User: What surface does this 82-residue minibinder cover on the flagellar protein FliS from Sphingomonadaceae?

Target sequence: MQPRTHPAIASQHYRMLELKSRVESASPHGLVGLLYEELIRSLDLVLHSVRKDHNLAGNSHVAKAVSIIVALEGSIDFDAGGDLAPTLARVYAACRKELNEAAKKNDEAKLTEVRDAISDIYYAWQALQPG

Starting binder: MTEEERAELFLKRLMDWLVALEEWEAADDAAGGDLDDPEVRRRLAIAEEAMRALQPVLGHELNKGLRIRPPGAADIIRRRGA

Expert: It covers a mostly helical surface. Binder helix 1 lies across a nonpolar patch around target Pro28, Leu31 and Leu35 and reaches the polar Ser60 and Lys64. Helix 2 follows the target loop containing Ala80 and Gly81, while helix 3 meets target Leu88, Val91 and Asp120. All structures and binding outcomes here are computed, with none measured in an assay. Each candidate is compared with the parent, meaning the best design so far.

User: True or false: the replacement G81A would boost the binder's affinity.

Expert: False; predicted affinity stays level. Binder Gly81, at the end of helix 3, hydrogen-bonds through its backbone to target Arg90. Alanine loses that bond and only grazes target Thr87 and Val91. The parent keeps glycine.

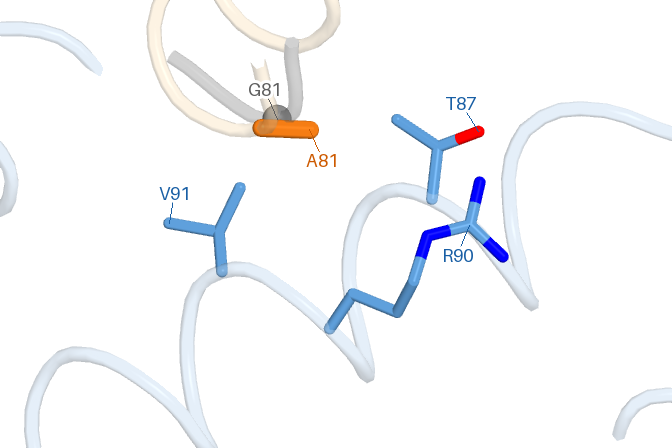
G81A near target Thr87, Arg90 and Val91, with the old residue in gray, the new in orange and the target's residues in blue. Dashes in these pictures mark polar contacts in a single prediction; the text goes by what most predictions agree on, which may be fewer bonds.

User: Does A82Y help or hurt?

Expert: Neither, in the predictions. The binder's terminal Ala82 has no lasting contact, whereas tyrosine reaches target Val91 and Ala94. Elsewhere, binder Leu21 leaves target Lys64 and binder Asn63 loses a hydrogen bond to target Ser75, which may offset the gain. Alanine stays.

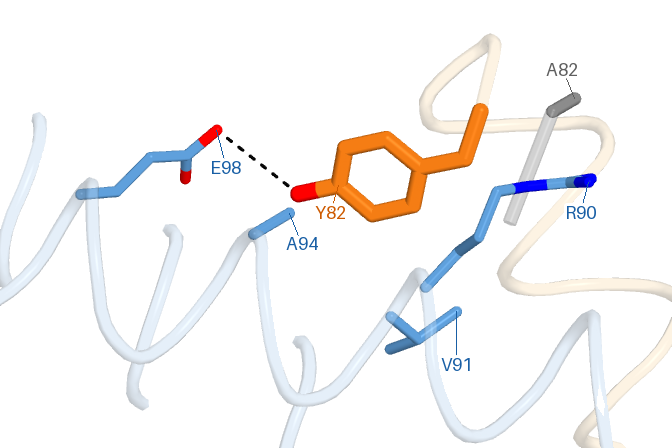
A82Y beside target Arg90, Val91, Ala94 and Glu98.

User: Suppose L11K were introduced. What would happen to binding?

Expert: It is predicted to improve. Binder Leu11, in helix 1, rests against target Val23 and Glu24. Lysine keeps both contacts, reaches target Leu31 and hydrogen-bonds to the Glu24 backbone. Its carbon chain plausibly does leucine's packing while its amine adds a polar anchor. Although binder Glu8 now sits near the like-charged target Glu24, this candidate becomes the parent.

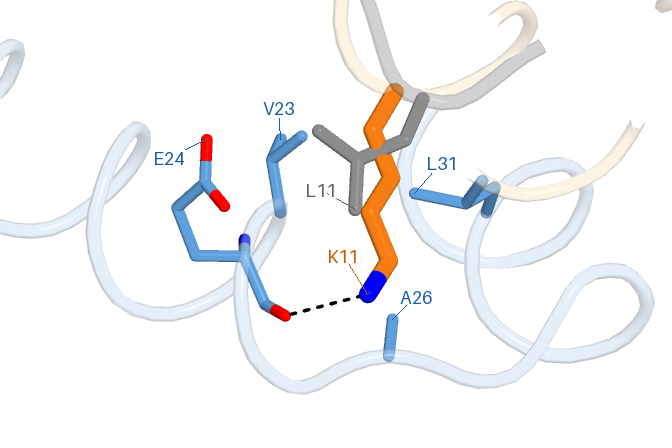
L11K with target Val23, Glu24, Ala26 and Leu31.

User: What's the likely effect of W24S?

Expert: No real change is expected. Binder Trp24, in helix 1, leans on target Ala63, and the much smaller serine makes no consistent contact. That suggests the large ring contributes little here. The parent is unchanged.

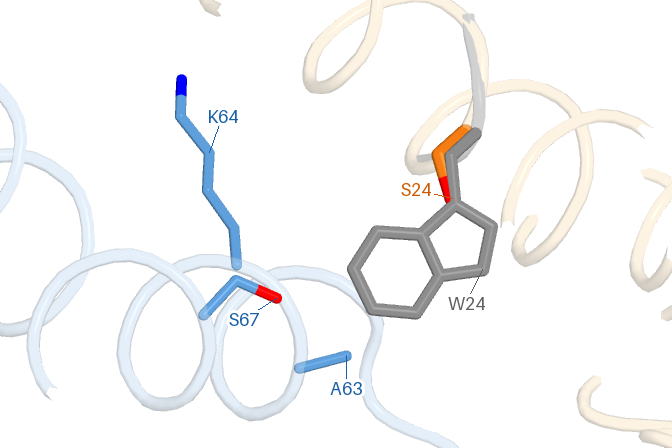
W24S near target Ala63, Lys64 and Ser67.

User: True or false: G81Y would raise affinity.

Expert: False; computed affinity holds steady. Tyrosine at the end of helix 3 trades the backbone hydrogen bond to target Arg90 for packing against target Val91, while binder Ile77 loses touch with target Leu88. These shifts may cancel, and glycine remains.

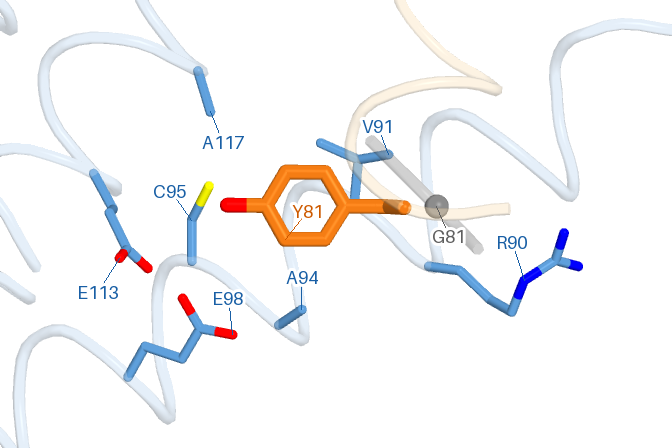
G81Y among target residues including Arg90, Val91 and Ala94.

User: Would R67P help or hurt?

Expert: Neither, as modelled. Binder Arg67, in helix 2, lies against target Ala80 and Gly81, while proline merely brushes target Leu84. Binder Leu62 and Asn63 lose contacts as Gln55, Pro70 and Ile77 gain others. Proline restricts the backbone, so it may rearrange the fit without improving it. It is not kept.

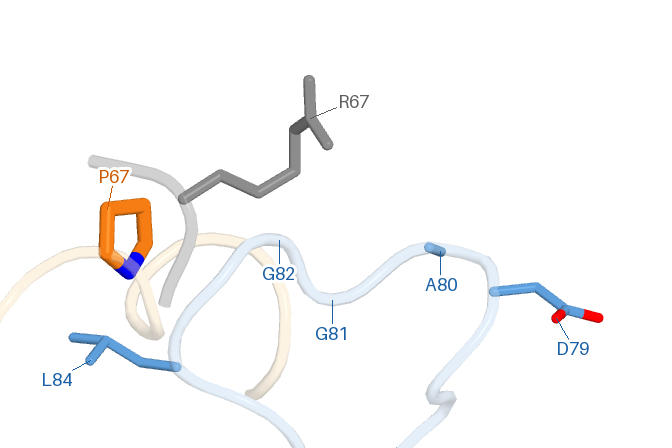
R67P beside target Ala80, Gly81, Gly82 and Leu84.

User: Suppose the binder carried V19Y. What would follow?

Expert: Probably little change, according to the prediction. Binder Val19, in helix 1, hardly reaches target Met16. Tyrosine packs against it, but although aromatic rings often pair well with methionine, this contact appears to add little. Valine stays.

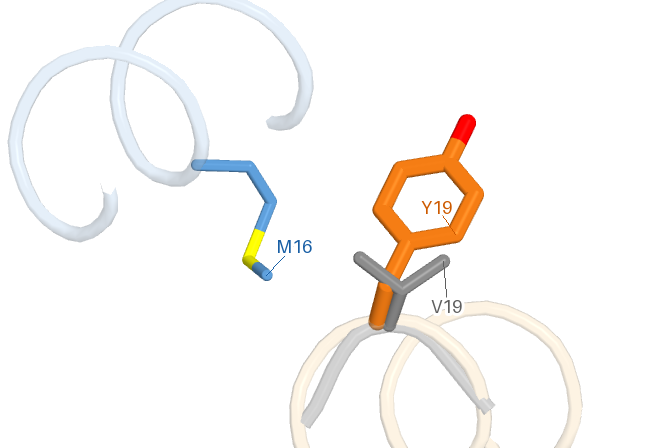
V19Y next to target Met16.

User: What effect is F10Y likely to have?

Expert: A predicted loss in binding. Binder Phe10, in helix 1, sits against the nonpolar target residues Pro28, Leu31 and Val32. Tyrosine keeps the first two, but exchanges packing on Val32 for a hydrogen bond to its backbone. Binder Ala7 also loses target Pro28, and binder Lys11 loses target Leu31. Accommodating the hydroxyl may disturb more packing than the bond repays, so phenylalanine stays.

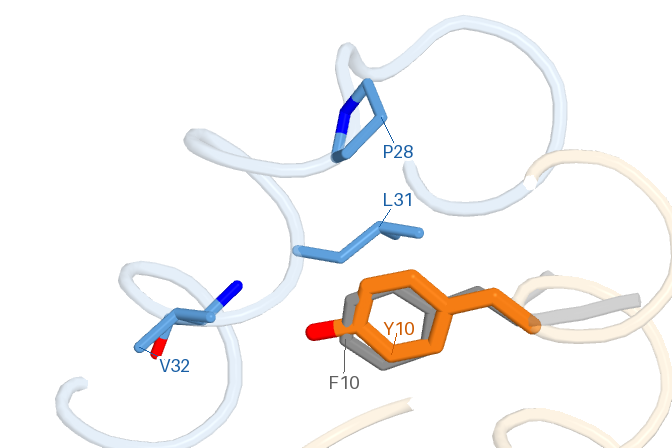
F10Y against target Pro28, Leu31 and Val32.

User: True or false: D28I would strengthen binding.

Expert: True, predicted affinity goes up. Binder Asp28, late in helix 1, touches target Ser60, and so does isoleucine, so the contacts do not explain the gain. One possibility is that an uncharged side chain is easier to shield from water there. The new parent carries L11K+D28I.

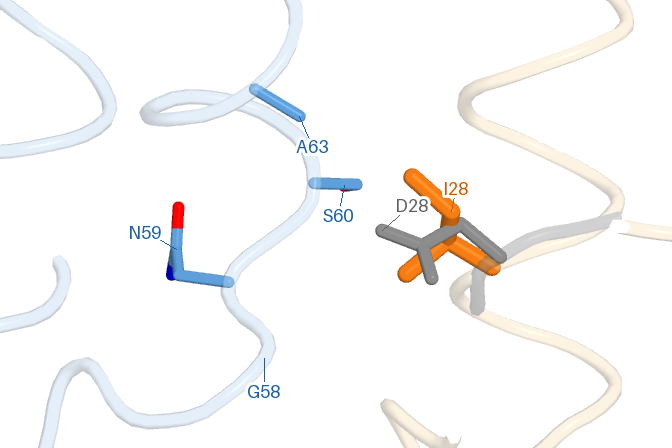
D28I near target Gly58, Asn59, Ser60 and Ala63.

User: Does R69L help or hurt?

Expert: It helps predicted binding. Binder Arg69, in the loop between helices 2 and 3, forms a salt bridge with target Asp83 and touches Leu84. Leucine gives up the bridge and lies against both target Leu84 and Leu128. Binder Leu66, Ile76 and Ile77 also gain contacts with target Leu84, Tyr123 and Ala124, respectively, though binder Pro70 leaves Leu128. Nonpolar packing seems worth more here than the charge pair. The parent is now L11K+D28I+R69L.

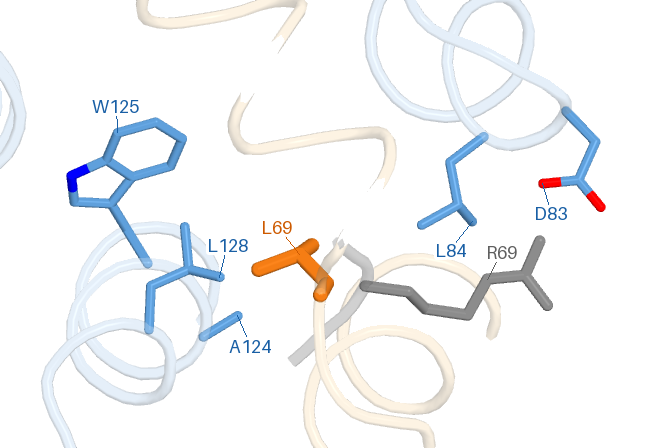
R69L with target Asp83, Leu84, Trp125 and Leu128.

User: Suppose G81A were made in this parent. What would happen?

Expert: Little change is predicted. Binder Gly81 now only skims target Thr87, Arg90 and Val91, and alanine does the same. Binder Arg80 gains a contact with target Asp116 without evident benefit, so glycine is retained.

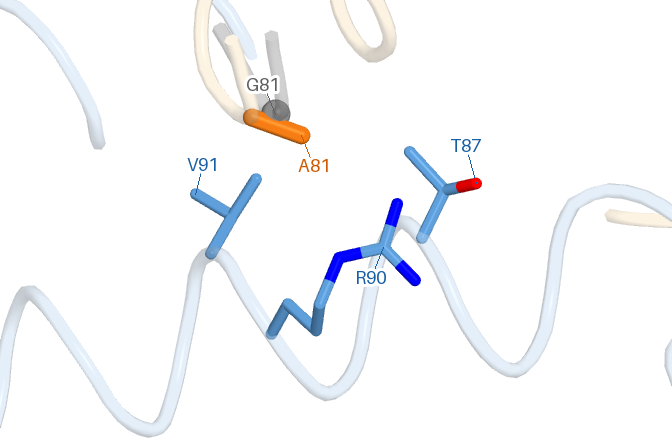
G81A beside target Thr87, Arg90 and Val91.

User: What's the likely effect of W24Y?

Expert: Likely no real change in computed binding. Tyrosine covers target Ala63 as binder Trp24 does, while binder Leu21 slips off target Lys64. With serine also tolerated, this position seems undemanding. Tryptophan stays.

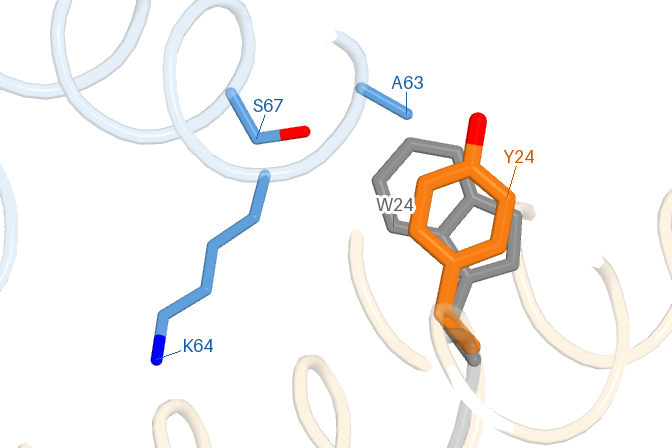
W24Y alongside target Ala63, Lys64 and Ser67.

User: True or false: W17F would increase affinity.

Expert: False; modelled affinity is about the same. Binder Trp17, midway along helix 1, contacts target Leu35, Ser67, Ile68 and Ala71. Phenylalanine keeps all but Ser67, and binder Leu14, Leu18 and Leu21 pick up contacts that may compensate for the smaller ring. The parent stands.

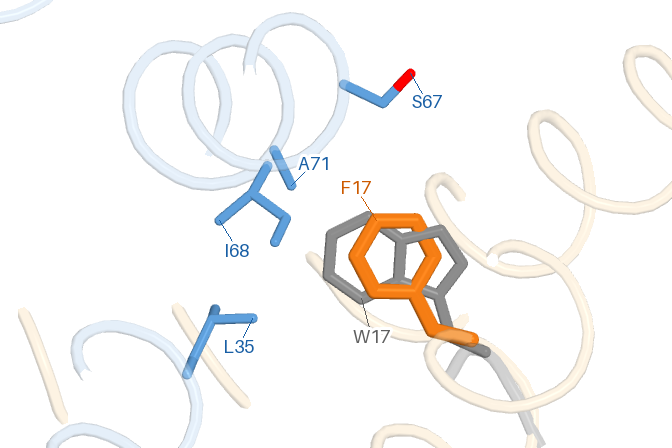
W17F among target Leu35, Ser67, Ile68 and Ala71.

User: Is L18F a help or a hindrance?

Expert: Neither, by prediction. Binder Leu18, in helix 1, touches target Leu19, and phenylalanine also reaches target Val23, Leu35 and Glu38. Elsewhere, binder Leu21 gains target Ile68 while binder Met51 loses target Val70. The wider reach brings no clear advantage, so leucine remains.

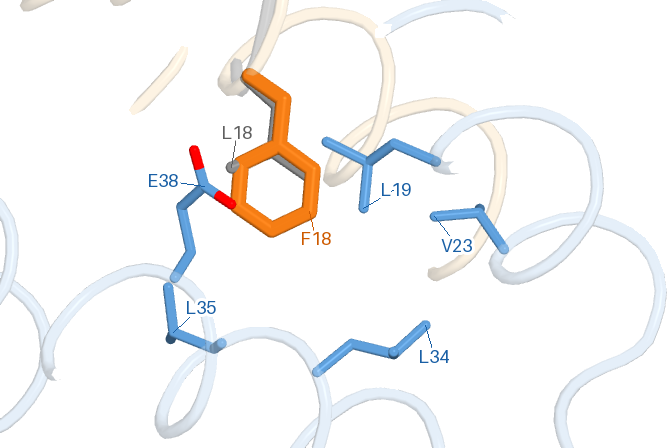
L18F with target Leu19, Val23, Leu35 and Glu38.

User: If E61Y were introduced, how would binding respond?

Expert: It is expected to stay much the same. Binder Glu61, in helix 2, rests on target Pro28, as does tyrosine. Binder Met51 and Arg67 lose some packing at no apparent net cost. The replacement is not carried forward.

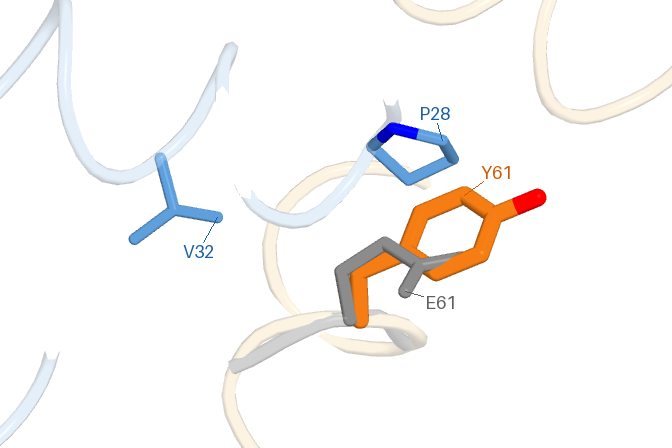
E61Y near target Pro28 and Val32.

User: What is L69D likely to do?

Expert: It is predicted to weaken binding. Binder Leu69 spans target Leu84 and Leu128, whereas aspartate only grazes Leu128. Binder Leu66, Pro70 and Ile76 lose contacts too, although Ile77 gains target Thr87. A short, charged side chain probably cannot cover this nonpolar patch, which fits leucine's advantage over arginine as well. Leucine stays.

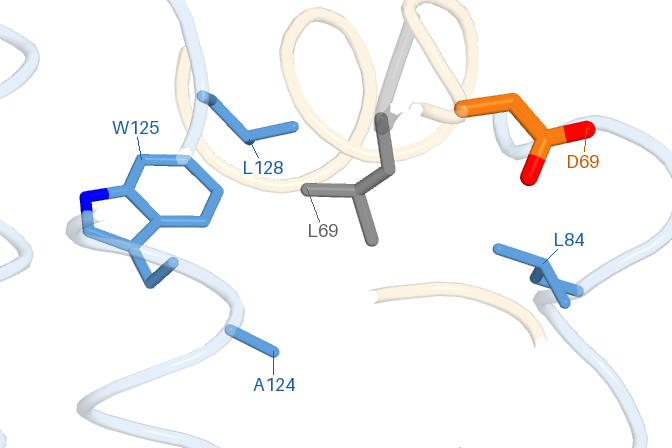
L69D beside target Leu84, Ala124, Trp125 and Leu128.

User: True or false: R67M would boost affinity.

Expert: False; predicted affinity stays level. Binder Arg67 lies along target Ala80, Gly81 and Gly82. Methionine keeps the first two, while binder Leu66 loses target Leu84. As with proline, the result suggests that the positive charge is dispensable. The parent keeps arginine.

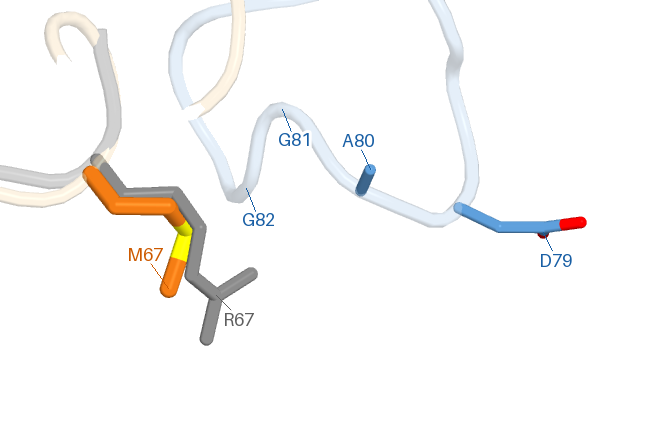
R67M along target Asp79, Ala80, Gly81 and Gly82.

User: Which candidate ranks best overall?

Expert: The one carrying L11K+D28I+R69L. Its predicted binding is far better than the starting binder's, and its interface is modelled with confidence.

Final binder: MTEEERAELFKKRLMDWLVALEEWEAAIDAAGGDLDDPEVRRRLAIAEEAMRALQPVLGHELNKGLRILPPGAADIIRRRGA

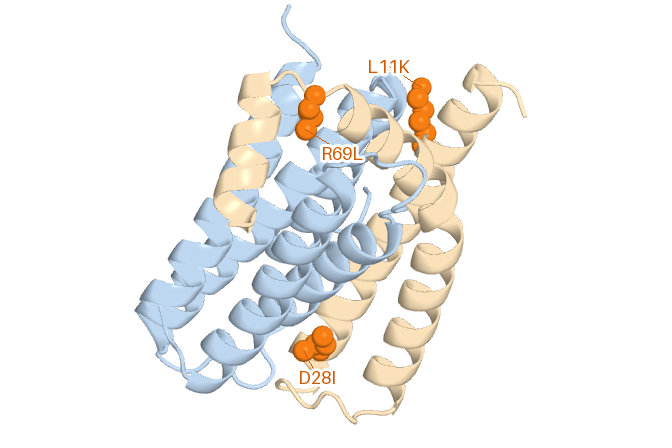
The whole complex, with the target in pale blue, the binder in pale orange and the side chains of L11K+D28I+R69L as orange spheres.

User: What does this target want from a binder?

Expert: The predictions favor nonpolar coverage supported by well-placed polar groups. At binder position 69 they favor leucine, spanning target Leu84 and Leu128. At position 11 they favor lysine, which both packs and bonds to the backbone of target Glu24. At position 28 they prefer isoleucine to aspartate beside target Ser60, for reasons that are less clear.

Much of the remaining modelled interface rests on binder Phe10 against target Pro28, Leu31 and Val32, and on an aromatic ring at position 17 against target Leu35, Ile68 and Ala71. Binder Leu66, Ile76 and Ile77 add nonpolar packing, and binder Asn63 hydrogen-bonds to the target backbone. Binder Glu22, Glu25 and Arg80 pair with target Arg15, Lys64 and Asp120, respectively. Apart from positions 10 and 17, these roles are inferred from contacts alone.

The predictions argue against a hydroxyl on the ring at binder position 10, and against aspartate or arginine at 69. They show no clear reward for extra bulk at 18, 19, 81 or 82, and little preference among the residues tried at 24, 61 and 67, so a new contact is best judged together with what happens to the packing around it.